The target was a DUF3240 domain-containing protein.

Target sequence: MTKRLDACLTLILPKGLEARILDKLLQHPEWVGPFNTHRVEGHGDPGGIESPREQVRGRAERVRIEILMDASHVAELLQELRSELPSPDVAWWLSPVLDSGALA

Starting minibinder sequence: SLPEDDERFQELFGLLMKGIPDKELIKKAIDLSRKRPEYARFFYSALQPYKNDPDMKEAMKALAEIAAQ

In silico complex, binder last:
């Protein structure tokens, strides 16, 4: 299967898990292209508020990681992440990417 | 694309992620991939742990051919 960066895997996770996720991504340069992180506030997720401070504010402090990667290895990456971090607090979704590249 | 196809993708991909798929599940994934070729590489990824099994290898070849269209 030819490598293409034709999937975006988006993860939403507690800040404390960020470093372990990023370390796993760096282990798979053959699967994973560029990725980025954003600080976000969780809304509408009753299970996303865990600390007393978060519960008082009614907001969850989360990190969103967007991962451009090879769709033919998405399930393998998800299984490795699940094995390393079997946490119900990590949400994910997939989007197909029609095309990608460096501008220059 | 049809919203019901995306819902079927999510169901089938989730089931493939749960364990060793049976022939019925694999056939459903291939059939959906013929309709929506952009799904093929995602389903292919779910079979990668079983790539040395002859039946899985045959299914992965079919998915790769669909993806190449």

All structures and effects described here were predicted by a structural model, and none was verified by measurement.

The first variant carried R41E. On the binder's third helix, R41 formed salt bridges with target D6 and D70, hydrogen-bonded to the T2 backbone and lay against M1, R4, A71 and S72. Predicted binding was weaker, and the starting design remained the incumbent. The variant could not be placed reliably on the target, probably because glutamate cannot pair with the two aspartates as arginine did.

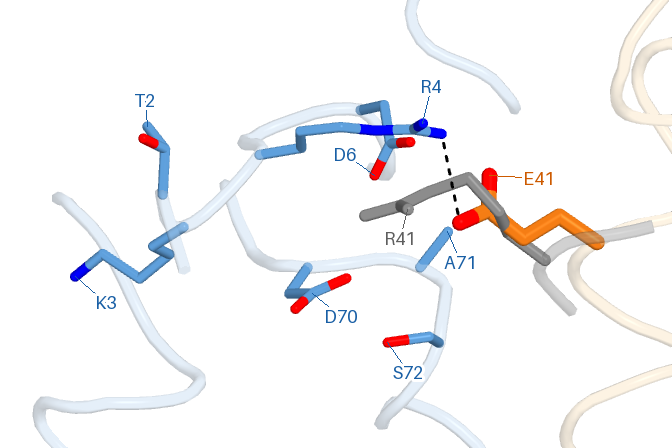
R41E with target T2, K3, R4, D6, D70, A71 and S72, showing the old side chain in gray, the new one in orange and target residues in blue. The close-ups each come from a single predicted structure, whose polar contacts are dashed; the text counts only contacts that most of the models share.

R41Q replaced the same salt-bridging arginine with a neutral amide. This swap was expected to reduce affinity greatly, and no dependable binding mode emerged. Loss of the positive charge was the likely problem in both variants, though the contacts did not explain why glutamine fared worse than glutamate.

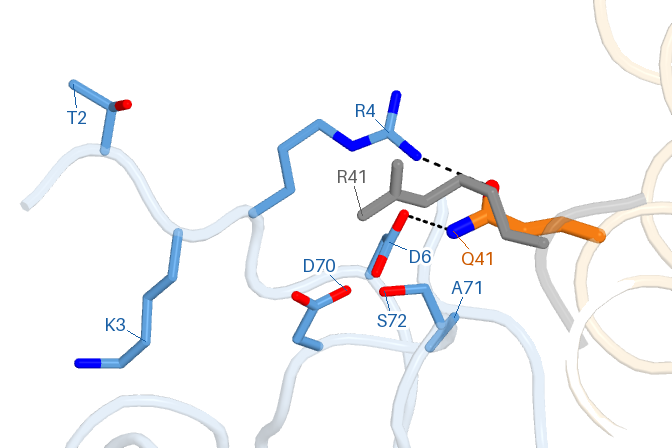
R41Q with target T2, K3, R4, D6, D70, A71 and S72.

F13Y+S45E+Q48L changed two binder helices. On the first, F13 rested against target A75, L78, W92 and L94. On the third, S45 touched target S72, H73 and A75, while Q48 hydrogen-bonded to H73 and the S72 backbone and met E76. Predicted binding was much weaker, with no trustworthy complex. A hydroxyl or a charge may have been costly to bury, but the swaps could not be separated.

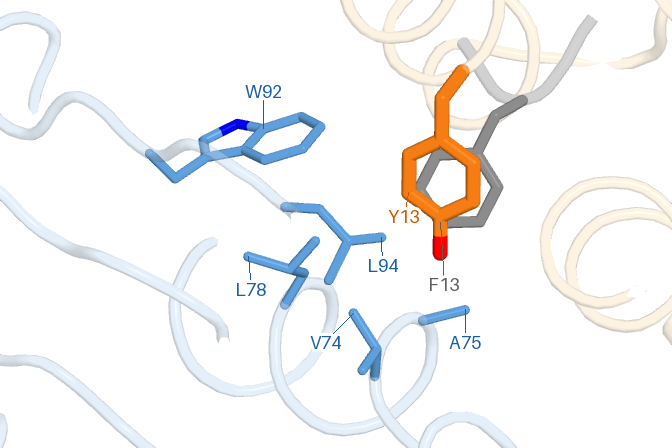
F13Y with target V74, A75, L78, W92 and L94.

Q10N shortened a first-helix side chain that had no consistent contact with the target. Predicted binding was stronger, and this variant became the incumbent. N10 settled against target W93 and L94 and hydrogen-bonded to the L94 backbone. Binder E7, F13 and M17 also gained contacts with target W93, V74 and R82, respectively. With one methylene fewer, the amide apparently sat at a suitable distance to meet the backbone of the target strand.

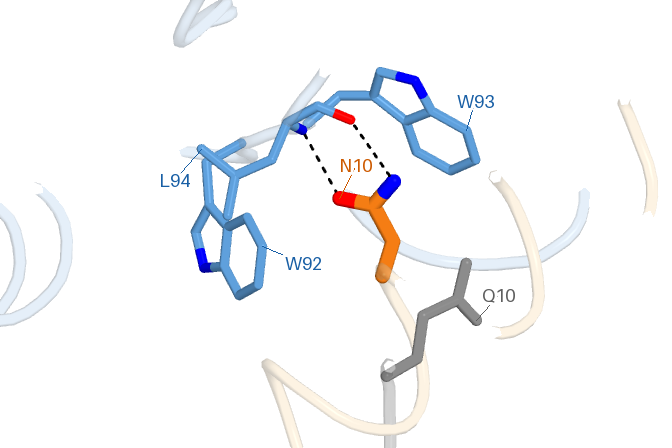
Q10N with target W92, W93 and L94.

S1N+N10R+M56Y replaced that strand-binding asparagine along with two binder residues lacking steady contacts, S1 in a loop and M56 on the fourth helix. The combination was expected to reduce affinity sharply. None of the new side chains engaged the target, and binder E7 and F9 lost their contacts with target W93 and L94. Arginine was plausibly too long to reproduce the backbone hydrogen bond, although it was not tested alone.

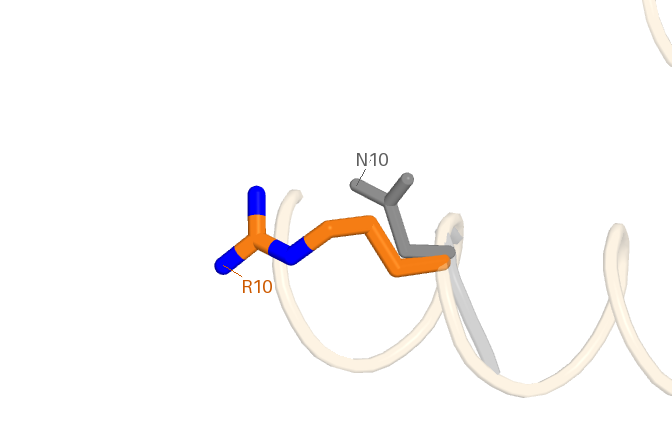
N10R, with the old binder laid onto the new pose and no target residue close enough to draw.

In D6E+S45G+Q48L, the binder's own D6, on the first helix, had only grazed target W93 and P96. In the incumbent, binder S45 touched just target S72, and Q48 had no regular partner. These swaps were expected to enhance affinity, and all three were carried forward. E6 hydrogen-bonded to target W93 and S95, while G45 brushed S72 and A75, and L48 brushed S72 and E76. The longer reach of glutamate offered a likely explanation, but the third-helix swaps may also have contributed.

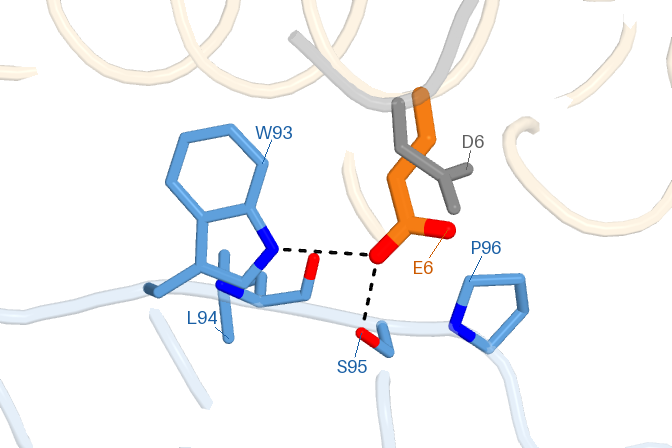
Binder D6E with target W93, L94, S95 and P96.

E7D+G14E+E38D altered binder E7, which leaned on target W93, G14, which skimmed W92, and third-helix E38, which met P96. Predicted binding was far weaker than the incumbent's. E14 reached target W92, but D7 lost its contact and D38 hardly met P96. Binder E6 also lost its hydrogen bonds. Shorter acids or added bulk at position 14 could have unsettled the fit along the strand.

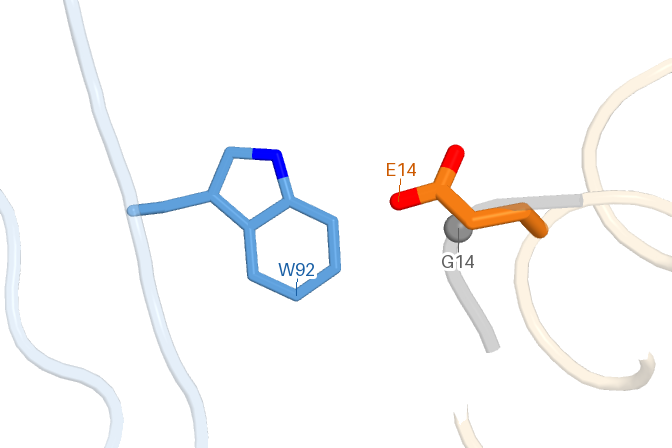
G14E with target W92.

E6F put an aromatic ring in place of the binder glutamate that hydrogen-bonded to target W93 and S95. A large reduction in affinity was predicted. F6 lay across target L94, S95 and P96, while binder N10 lost both its packing and its bond to the L94 backbone. The ring could not supply glutamate's hydrogen bonds and seemed to dislodge the asparagine one helical turn away.

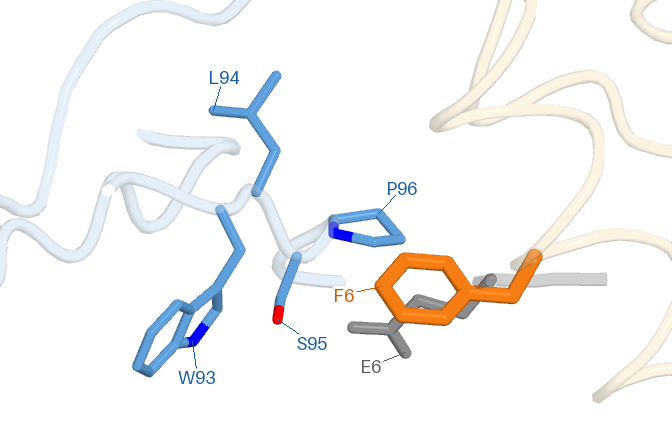
E6F with target W93, L94, S95 and P96.

F9Y+G45A+A46E enlarged three binder residues. F9 rested on target L94, G45 lightly touched S72 and A75, and A46 grazed A75. Predicted binding was much weaker, and the binder's placement became uncertain. Crowding against the target helix or an unsatisfied polar group might have been responsible, but no single swap could be blamed.

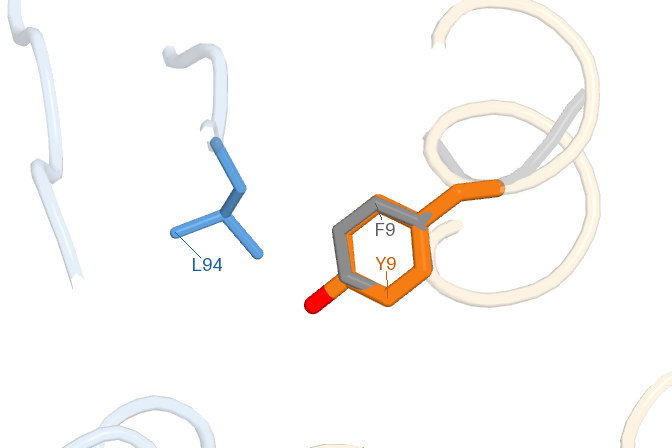
F9Y with target L94, the variant laid onto the earlier design's pose.

M17Q+E38L+R41L came next. Binder M17 lay along target A75, L78 and Q79, with its backbone hydrogen-bonded to R82. Binder E38 touched target P96, and R41 paired with target D6 and D70. The set was expected to reduce affinity substantially and gave no reliable complex. Losing R41 had already been costly alone, and a polar residue at position 17 may have added to the damage.

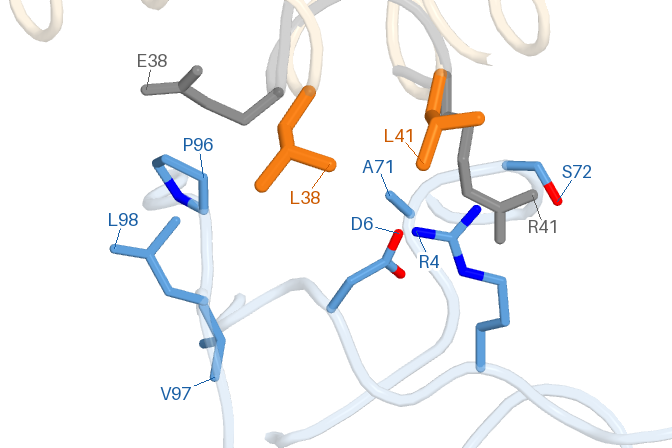
R41L+E38L with target R4, D6, A71, S72, P96, V97 and L98, the variant laid onto the earlier design's pose.

M56Y revisited, by itself, the fourth-helix methionine that had no steady target contact. Predicted binding was essentially unchanged, and the incumbent was kept. Y56 also stayed clear of the target, although binder R41 gained a bond to the target T2 backbone and binder Y44 met target M1. This suggested that M56Y had not driven the loss in S1N+N10R+M56Y.

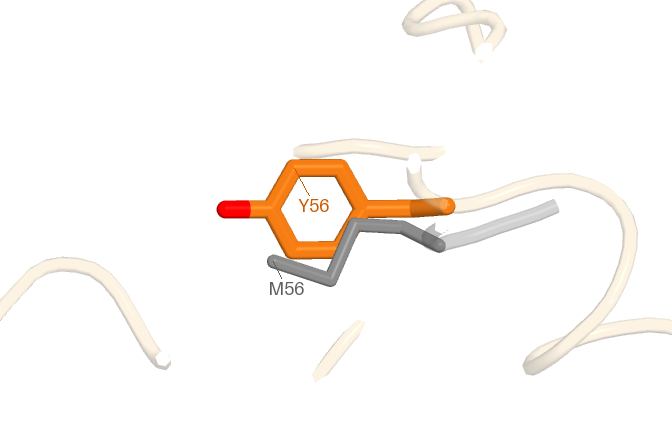
M56Y, with no target residue near enough to draw.

F42I changed a third-helix ring nestled among target A7, A71, V74, L94 and P96. Predicted binding was far weaker. I42 reached only A71 and L94 of that group, and binder E6 lost its hydrogen bonds to the strand. Hydrophobicity alone seemed insufficient, as the smaller, branched side chain covered less of the patch than the flat ring had.

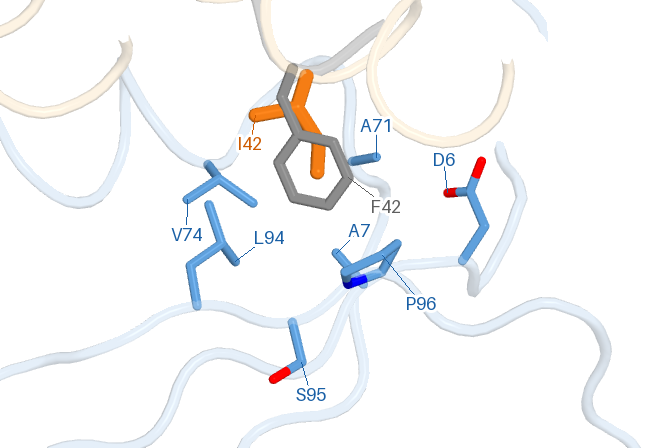
F42I with target D6, A7, A71, V74, L94, S95 and P96.

R8K+N10R+M17R lay entirely on the binder's first helix. R8 had no lasting contact, N10 held target W93 and L94, and M17 covered A75, L78 and Q79. Affinity was expected to fall steeply, and no convincing arrangement was found. Possible causes included losing the asparagine's hydrogen bond and placing a positive charge on a largely nonpolar surface near target R82.

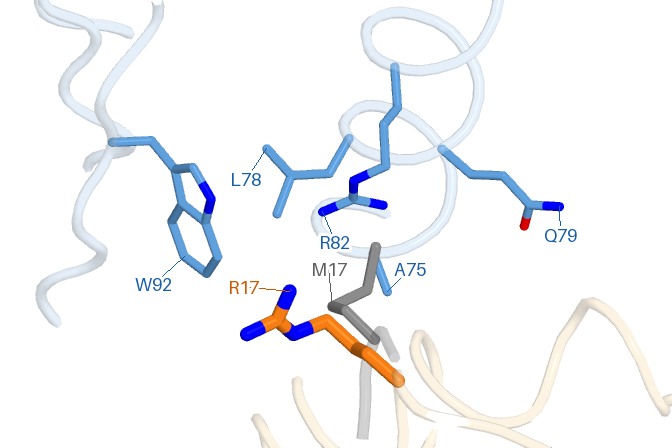
M17R with target A75, L78, Q79, R82 and W92.

F9L+D31E+Y39L involved binder F9, which touched target L94, third-helix Y39, which touched P96, and second-helix D31, which had no stable contact. Predicted binding was stronger, making this the new incumbent. L9 only brushed target L94 and P96, L39 kept the P96 contact, and E31 remained unengaged. Binder E6 gained a contact with target P96 as E38 lost one, and binder R41 met target S72. The smaller leucines may have let the helices seat more comfortably, but the contacts did not clearly explain the gain.

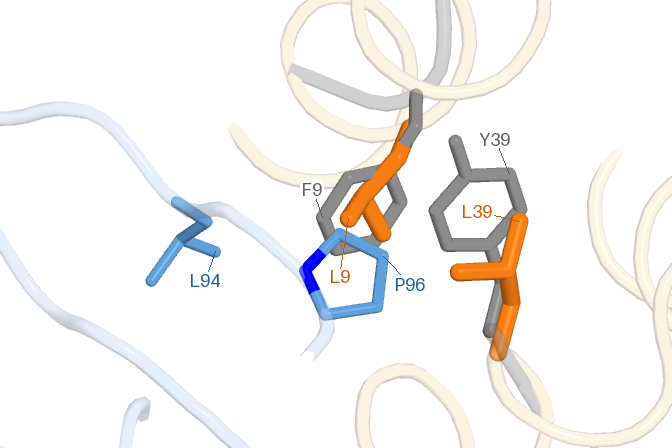
F9L+Y39L with target L94 and P96.

N10Y+G14L+R41A replaced binder N10, bonded to the target L94 backbone, G14, which grazed W92, and R41, paired with target D6 and D70. The variant was expected to reduce affinity greatly and could not be positioned with confidence. Removing two polar anchors at once was the likely cause, perhaps compounded by bulk beside target W92.

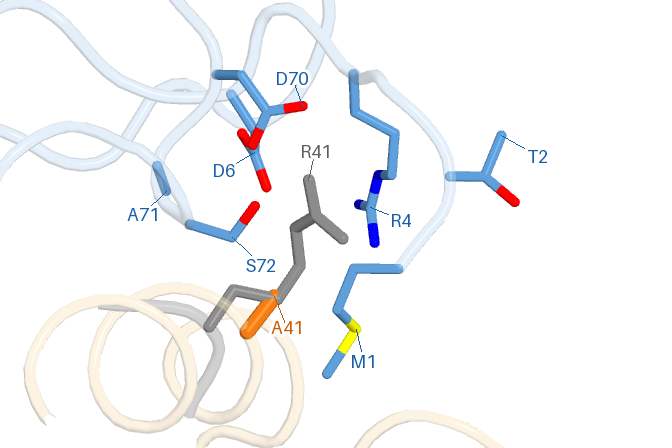
R41A with target M1, T2, R4, D6, D70, A71 and S72, the variant laid onto the earlier design's pose.

F42H put a different ring at the binder position touching target A7, A71, L94 and P96. Predicted binding was much weaker, with no well-defined complex. Histidine is smaller and more polar than phenylalanine. Together with F42I, this implied that the patch needed both size and nonpolar character.

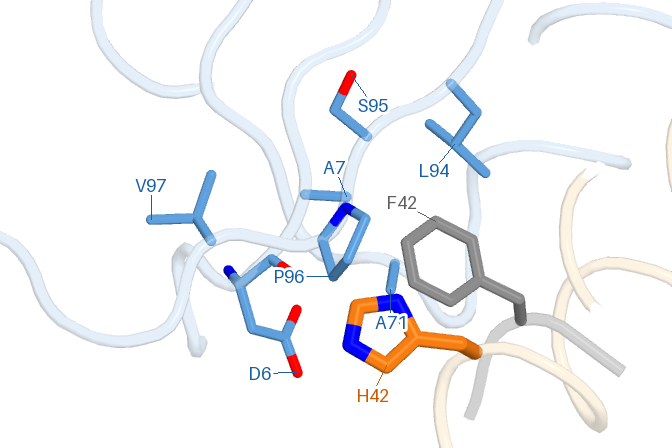
F42H with target D6, A7, A71, L94, S95, P96 and V97.

E7L+N10R+F13Y changed binder E7, beside target W93, N10, against W93 and L94, and F13, among V74, A75, W92 and L94. A large loss of affinity was predicted, and the binding mode was unresolved. Every variant containing N10R or F13Y had fared poorly, which cast suspicion on both, although neither was ever isolated.

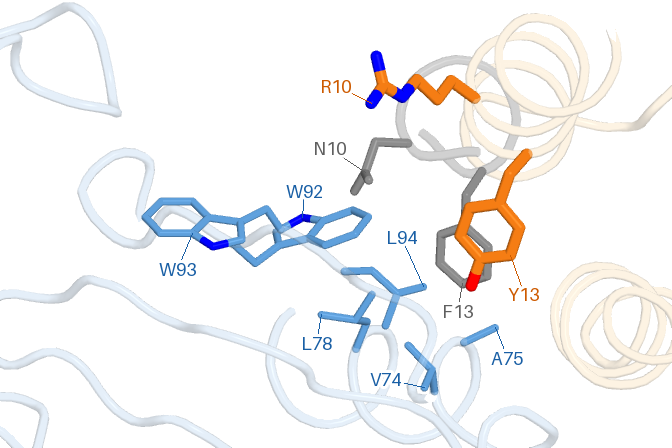
F13Y+N10R with target V74, A75, L78, W92, W93 and L94.

The best design overall combined Q10N, D6E+S45G+Q48L and F9L+D31E+Y39L. Its predicted binding was far stronger than that of the starting design, and its interface was modelled with confidence.

Final sequence: SLPEDEERLNELFGLLMKGIPDKELIKKAIELSRKRPELARFFYGALLPYKNDPDMKEAMKALAEIAAQ

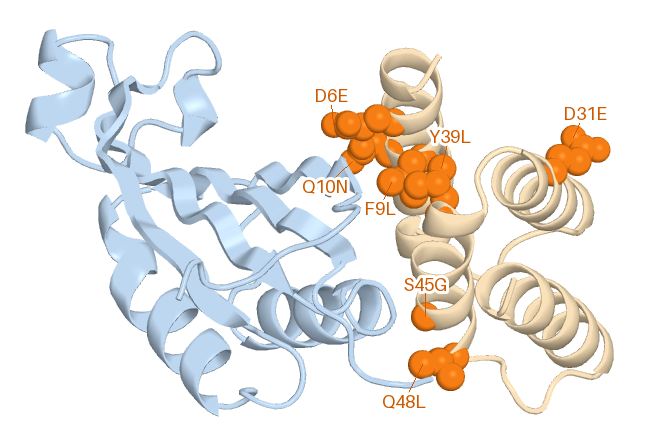
The whole final complex, with the target in pale blue, the binder in pale orange and side chains that differ from the start as orange spheres.

Taken together, the predictions favored a nonpolar center flanked by polar anchors. In the center, binder F42 covered target A7, A71, L94 and P96, where neither isoleucine nor histidine could substitute. Binder F13 sat among target V74, A75, W92 and L94, and M17 lay along the target helix at A75, L78 and Q79. Both appeared to suit nonpolar side chains, though they were changed only in combinations.

On one flank, the predictions favored arginine at binder position 41 to pair with target D6 and D70. On the other, they favored hydrogen-bonding side chains of suitable length along the target strand: glutamate at position 6 for W93 and S95, and asparagine at position 10 for the L94 backbone, with binder E7 resting on W93. Leucines at binder positions 9, 39 and 48 and glycine at 45 belonged to favorable sets, without individual proof. The predictions argued against removing the charge at 41, putting a smaller or more polar residue at 42, or placing phenylalanine at 6. Less certainly, they also disfavored adding bulk at 10, 14, 45 and 46, or polarity at 13 and 17.